Designing a minibinder for a YokE-like PH domain-containing protein

The target is a YokE-like PH domain-containing protein from Alkalicoccobacillus.

Target sequence, possibly one domain of the protein: MNTFKEQVAPLGKTYLLVYSKHLETLQSLLDSDENILTIGAQSIKRNRIFAITESRLIIVTFDGKGKEHQIFEQDKIQNIRVKPKMLYYDVSFNYNEEKYNYFPEEGIKLFSPITGSEVHN

Starting binder: SEEEEEDRILLEANELFSASPKAKALFKKFLAKEAKKLGVKPDQVSDRQLAKIFKKFLKGPYKEMLAAEQ

This is the structural model for those sequences.
């Protein structure tokens, strides 16, 4: 089992510094034996960190517009779409009959635990 | 359709910038200048205008970048 630091390291040194408050919140939201499988960031429109664990998608938002987090159980996520845009990905899905839309900088590898599609690179 | 062509151009750009961080950084600088001419922030530029700006980038700054790498 890798440490939290090792699990978030794929973000890279700059983003680890820039998103340090997001990551503190993320760490507090994890169960003690819960592991991050993929991690990603959004810097357009809002500042967010995305973590996909064995069972959940956790999104931490912290910027000038406010502080919030959202937690989605993976098996209840429906109709996920990951569409490339020029400088980010347009990701949408349904959860409890509501539609959600996010703009991570990289979306295919990030959401691969849910989509099952890792090989597009 | 125009929308499908725009999507193809945006995908091409995404693939280029994934393969070349240098090109991505150069494009971000170019986009900031083009967005300023339009009176908007870079993240407010429409997909249609982004596709046009990318085409300009390929013919100008990107071509110059490739020539300089020779």
């Amino acid at each position: 089992m890798n440490t939290f630091k090792e699990q978030v390291a794929p973000l890279g040194k700059t983003y680890l510094l820039v998103y340090s408050k997001h990551l503190e919140t993320l760490q507090s939201l994890l169960d003690s034996d819960e592991n991050i499988l993929t991690i990603g960031a959004q810097s357009i429109k809002r500042n967010r960190i995305f973590a996909i664990t064995e069972s959940r998608l956790i999104i931490v938002t912290f910027d000038g517009k406010g502080k919030e987090h959202q937690i989605f159980e993976q098996d209840k996520i429906q109709n996920i779409r990951v569409k490339p845009k020029m400088l980010y990905y347009d990701v949408s899905f349904n959860y409890n009959e509501e539609k959600y839309n996010y703009f991570p900088e990289e979306g295919i590898k990030l959401f691969s635990p849910i989509t099952g599609s890792e090989v597009h690179n | 359709s125009e929308e499908e062509e725009e999507d193809r151009i945006l995908l091409e750009a995404n693939e280029l910038f994934s393969a070349s961080p240098k090109a991505k950084a150069l494009f971000k600088k170019f986009l900031a200048k083009e967005a300023k001419k339009l009176g908007v922030k870079p993240d407010q530029v429409s997909d249609r205008q982004l596709a046009k700006i990318f085409k300009k980038f390929l013919k100008g700054p990107y071509k110059e970048m490739l020539a300089a790498e020779q």

Every structure and outcome here comes from computational prediction, not from measurement.

1. Is predicted binding lower or higher after the binder substitutions F17I and D43N? Lower, so the starting design remains the baseline, the best design so far. Binder F17 rests against target M86 and L87, while D43, in a binder loop, has no steady partner. The variant cannot be placed reliably on the target. Isoleucine may cover the two hydrophobic side chains less well than a broad ring does, though D43N could also contribute.

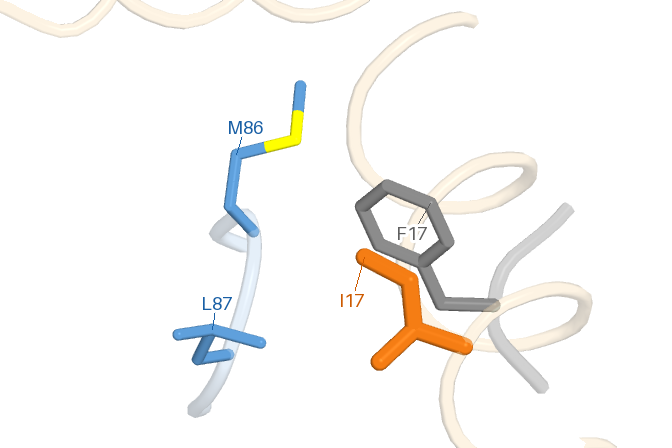
F17I beside target M86 and L87, with the old side chain in gray, the new one in orange and target residues in blue. Only one of the repeated predictions is pictured each time, with dashes for its possible hydrogen bonds; a bond that most other predictions lack is treated as absent in the text.

2. I only want variants predicted to bind better. Does D7E with D43G qualify? It doesn't; predicted binding goes down. D7, in the binder's first helix, forms a salt bridge with target K83. Glutamate keeps the charge but reaches farther, and glycine may loosen the loop. With no dependable model of the bound variant, the cause stays open.

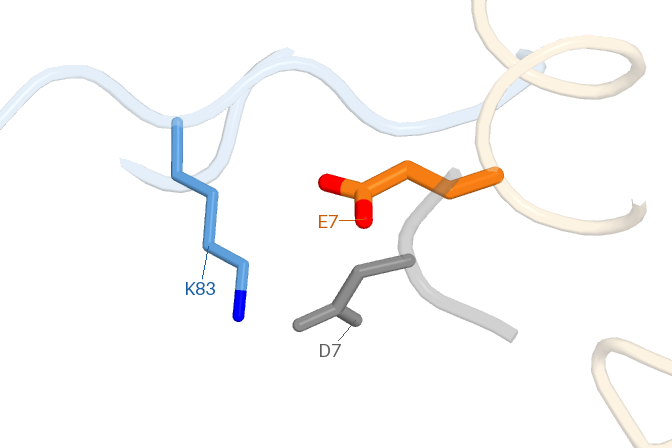
D7E beside target K83.

3. Is the variant with D7Q, L11V, A13Q and F54L a stronger or weaker binder than the baseline? Weaker, by prediction. In the baseline, binder L11 touches target P84, and binder A13 and F54 touch target M86. The variant's placement is uncertain, but it gives up the charge that pairs with target K83, and glutamine at 13 may crowd the methionine.

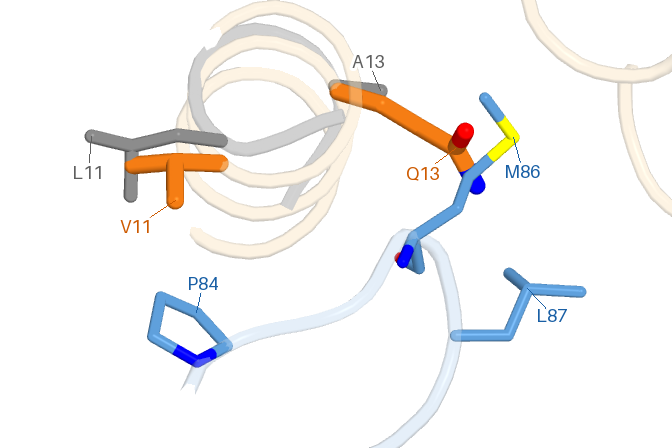
L11V and A13Q overlaid on the baseline pose, with target P84, M86 and L87.

4. What happens to binding if we go with F27H and L50Y? It is predicted to weaken. F27, in the binder's second helix, meets target M86 and L87, and L50, in its third, meets that same methionine. No clear binding arrangement emerges afterward. A polar histidine and a bulkier tyrosine may spoil the pocket around these target residues.

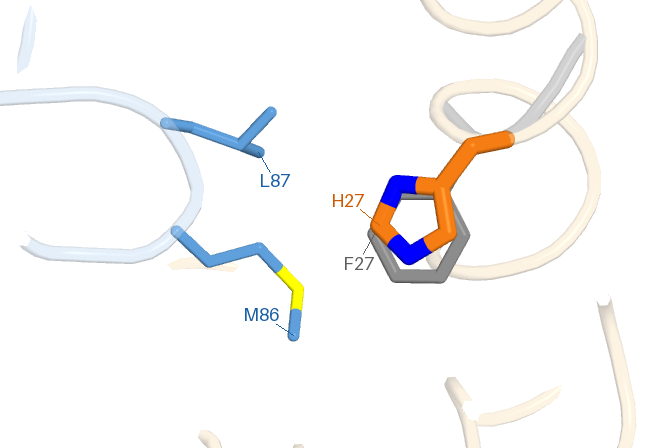
F27H overlaid on the baseline pose, with target M86 and L87.

5. Is predicted binding lower or higher after L11A and F54Y? Higher, and both substitutions enter the baseline. The smaller alanine at 11 still touches target P84, and tyrosine at 54 keeps a ring against target M86 while adding a hydroxyl. The partners are the same, so these contacts do not explain the gain.

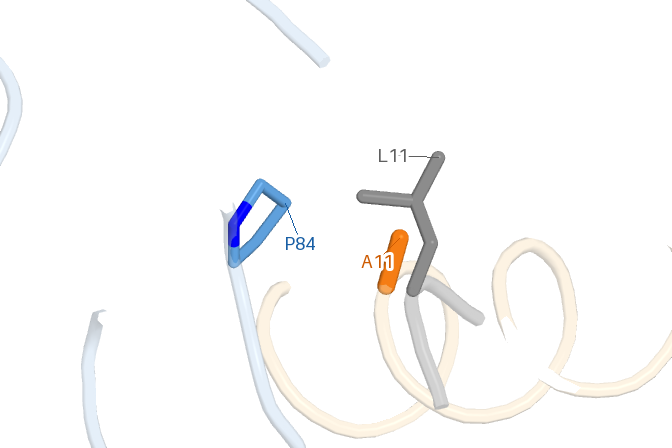
L11A beside target P84.

6. Does the combination of L10M, N14S, S20N and L50K qualify as an improvement? It qualifies; predicted binding rises sharply, and all four are carried forward. Binder N14 lay against target P84 and Y89, with hydrogen bonds to Y89 and the backbone of K85 and Y88. The shorter serine instead bonds to the backbone of target M86. Binder M10 keeps leucine's contact with target M86 and also reaches K85. Binder K50 still touches the target methionine, presumably through its hydrocarbon stem, and loop position 20 remains without a steady partner. The salt bridge from binder D7 to target K83 disappears. A closer fit around the target loop may outweigh the losses, but no single substitution can take the credit.

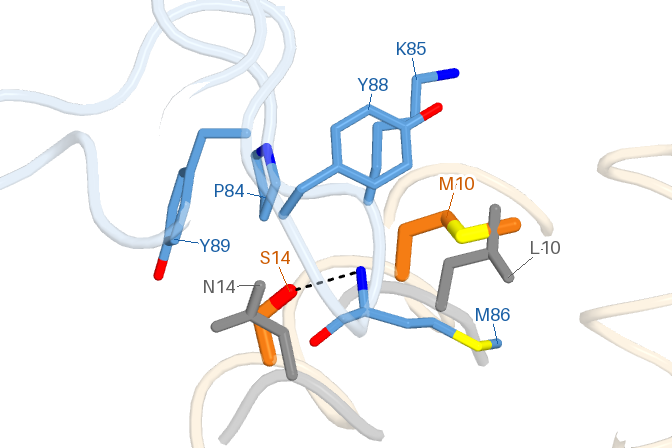
N14S and L10M with target P84, K85, M86, Y88 and Y89.

7. Is the variant with F17Y and D47R stronger or weaker than the baseline? Much weaker in the prediction, with no reliable bound structure. Binder D47 forms a salt bridge with target K85, which arginine would be expected to repel. Tyrosine at 17 also brings a hydroxyl toward the target's nonpolar M86 and L87.

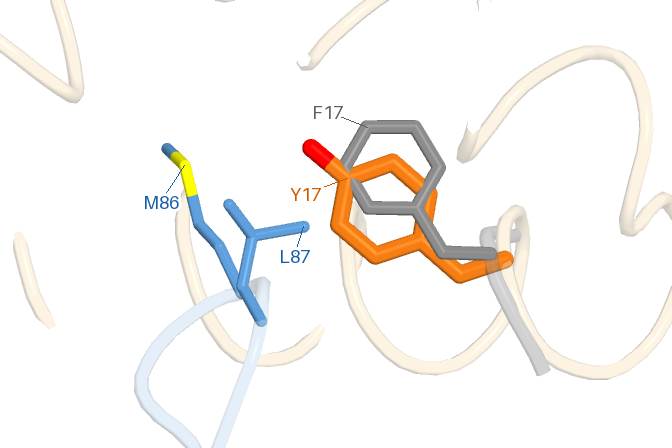
F17Y overlaid on the baseline pose, with target M86 and L87.

8. What happens if we go with M10F and K24A? Predicted binding gets weaker. Phenylalanine at 10 touches target K85 and M86, as methionine does, but alanine at 24 hardly reaches target L87, which the lysine lies against. That lost cover is a plausible cause, although the rigid ring may also fit less well.

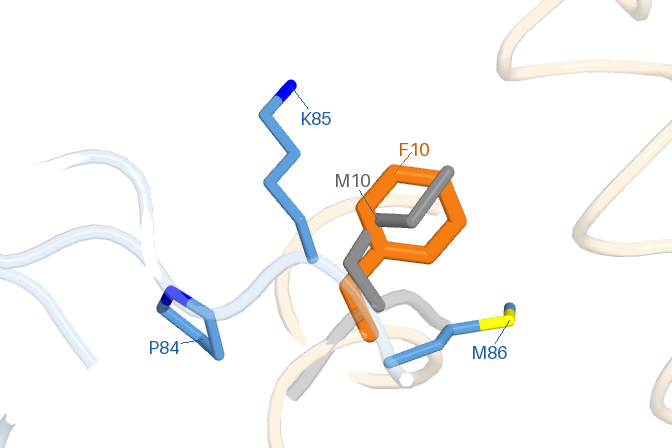
M10F with target P84, K85 and M86.

9. Is modelled binding lower or higher after S14Y and Y54M? Far lower, and the binder's position becomes uncertain. Tyrosine is probably too large to reproduce serine's hydrogen bond to the backbone of target M86. Methionine at 54 meanwhile takes away a ring that rests on the same residue.

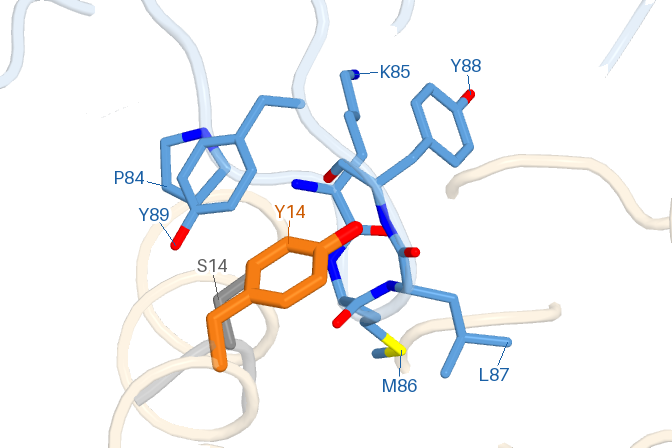
S14Y overlaid on the baseline pose, with target P84 through Y89.

10. Does I9E with L31E earn a place in the design? It doesn't; predicted binding falls steeply, leaving no trustworthy pose. Binder I9 only grazes target M86, as binder L31 does target L87, so direct contacts explain little. Replacing hydrophobic residues with charged ones may disturb the packing of the binder's own helices.

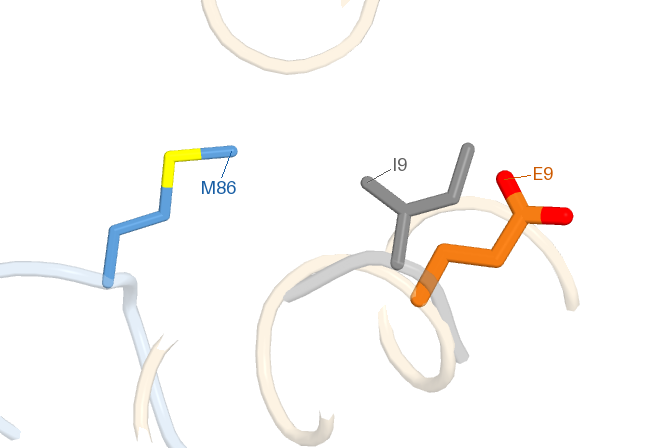
I9E overlaid on the baseline pose, with target M86.

11. Do M10F, A13P, F17Y and K50A make a stronger or weaker binder? A much weaker one, by prediction. All four positions touch target M86 in the baseline, and their new contacts cannot be assigned. Proline probably disrupts the first helix, while the other substitutions reshape the pocket.

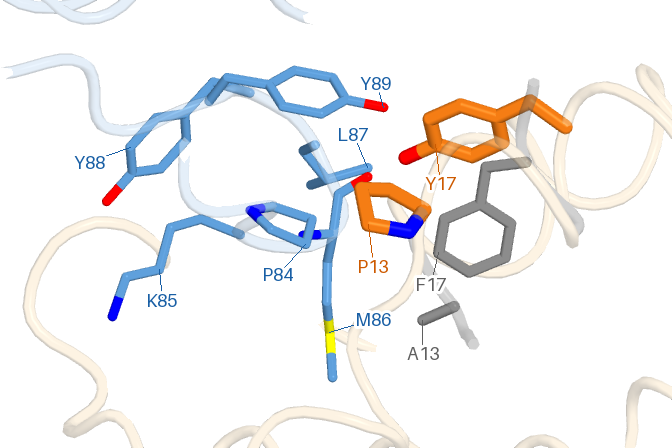
F17Y and A13P overlaid on the baseline pose, with target P84 through Y89.

12. What happens to binding with S14V and F27W? It is expected to get much weaker, and no convincing complex emerges. Valine lacks the hydroxyl that serine offers the backbone of target M86. Tryptophan may be too big for the space phenylalanine fills beside target M86 and L87.

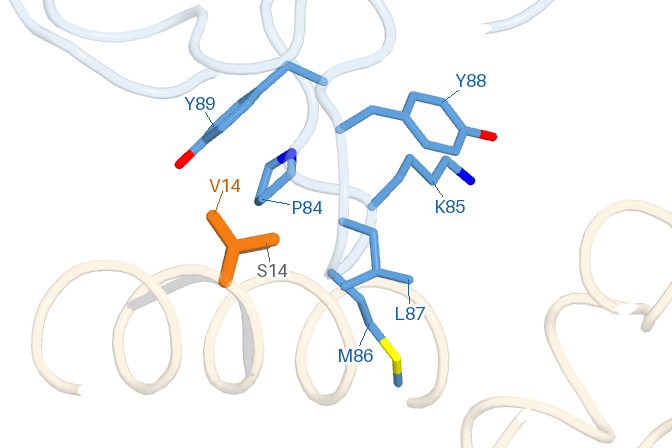
S14V overlaid on the baseline pose, with target P84 through Y89.

13. Is predicted binding lower or higher after A13Y, F17H, K28R and Y54F? Far lower. In the baseline, binder A13 and Y54 meet target M86, binder K28 meets target L87, and binder F17 meets both. The variant's pose is unresolved, but crowding at 13 and added polarity at 17 are plausible problems.

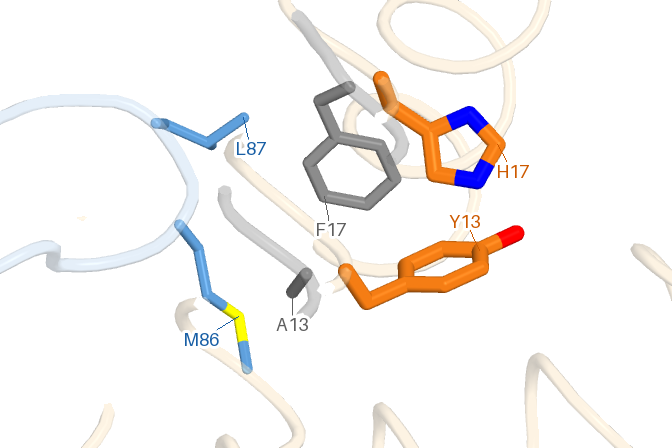
A13Y and F17H overlaid on the baseline pose, with target M86 and L87.

14. Does the set S14V, F17M, F27M and L31I qualify as an improvement? It doesn't; computed binding drops a long way, with no dependable placement. The new side chains are all hydrophobic, but the serine hydroxyl is gone, as are the rings spanning target M86 and L87. This suggests that hydrophobicity alone cannot replace shape and hydrogen bonding.

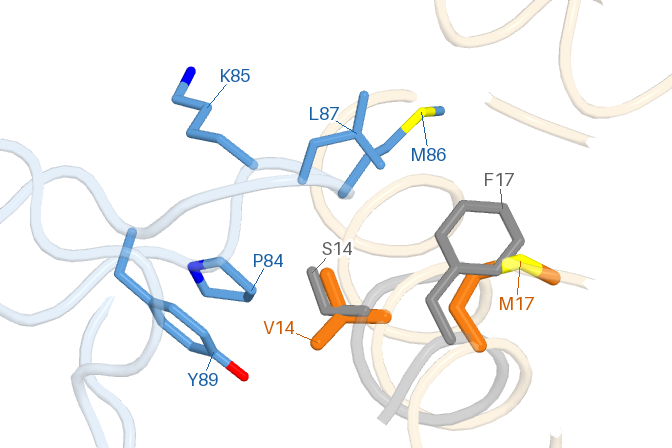
S14V and F17M overlaid on the baseline pose, with target P84 through L87 and Y89.

15. Is the variant with A13G and Q44D stronger or weaker than the baseline? Stronger in the prediction, and it becomes the new baseline. Glycine gives up most of alanine's contact with target M86, while position 44, previously without a steady partner, now brushes target K45. Elsewhere, binder D43 settles against target I44, and binder K50 gains a hydrogen bond to the backbone of target K85. Extra room at 13 may let the binder reseat, and aspartate may be drawn toward the target lysine, but their effects cannot be separated.

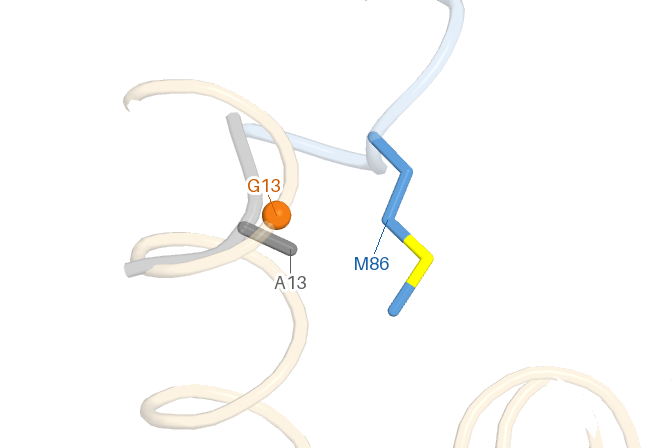
A13G beside target M86.

16. What happens if we go with D44M and K50E? Predicted binding weakens. Position 44 loses its light touch on target K45. Glutamate at 50 still lies against target M86 but lacks lysine's hydrogen bond to the K85 backbone, probably because its carboxylate cannot donate one. Binder S14 trades its bonds to the backbone of target K85 and M86 for one to target Y89, and binder F17 leaves target L87. The salt bridge from binder D7 to target K83 returns, apparently without making up the difference.

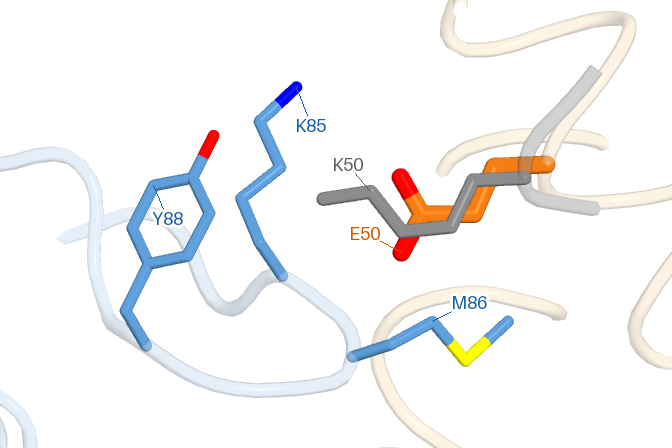
K50E with target K85, M86 and Y88.

17. Is predicted binding lower or higher after F27H and D47E? Far lower, and the variant has no well-defined pose. Histidine again puts a polar ring beside target M86 and L87. Binder D47 both lies against target K85 and pairs with its charge, a fit that the longer glutamate may upset.

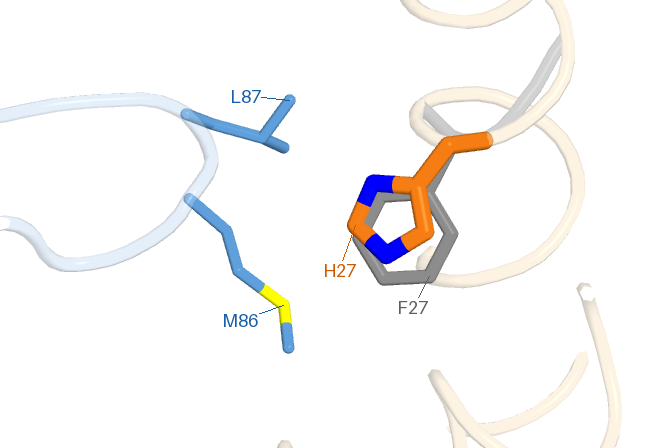
F27H overlaid on the baseline pose, with target M86 and L87.

18. Do S14V, F17N, L31S and D43A together earn a place? They don't; predicted binding falls sharply. The new contacts are unknown, but the variant removes the hydroxyl that bonds to the target backbone, the ring over target M86 and L87, and the aspartate against target I44. Serine at 31 may also weaken the binder's core.

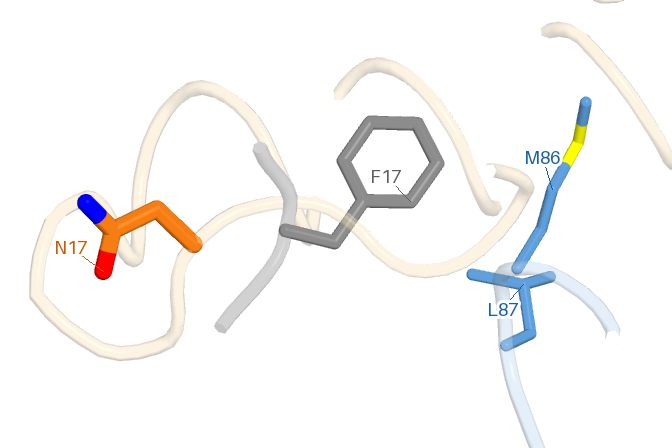
F17N overlaid on the baseline pose, with target M86 and L87.

Which design is best overall? The one from step 15, which is predicted to bind far better than the starting design and has a confidently modelled interface. It carries L10M, L11A, A13G, N14S, S20N, Q44D, L50K and F54Y.

Final binder: SEEEEEDRIMAEGSELFSANPKAKALFKKFLAKEAKKLGVKPDDVSDRQKAKIYKKFLKGPYKEMLAAEQ

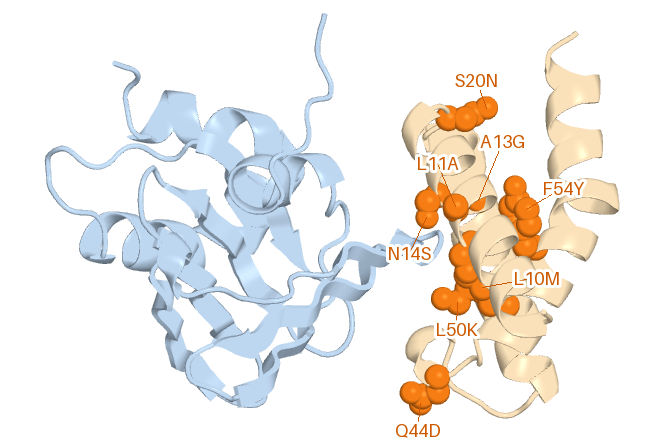
The final complex, with the target in pale blue, the binder in pale orange and side chains that differ from the start as orange spheres.

What does this target want from a binder? The predictions favor a snug pocket around the target's loop residues M86 and L87. Phenylalanines at binder positions 17 and 27 span both. Binder M10, K50 and Y54 surround the methionine, and the long side chains of binder K24 and K28 cover the leucine.

They also favor well-placed polar groups: a small serine at 14 to bond with the backbone of target K85 and M86, lysine at 50 to bond with the K85 backbone, and aspartate at 47 to pair with its charge. The best design keeps positions 11 and 13 small and sets binder D43 and D44 near target I44 and K45. A salt bridge to target K83 appears dispensable.

The predictions disfavor variants that replace either central phenylalanine, put bulk at 13 or 14, place proline in the first helix, shorten 24, reverse the charge at 47 or 50, or add charge at 9 and 31. Because every step changes several residues, these preferences for individual positions remain inferences.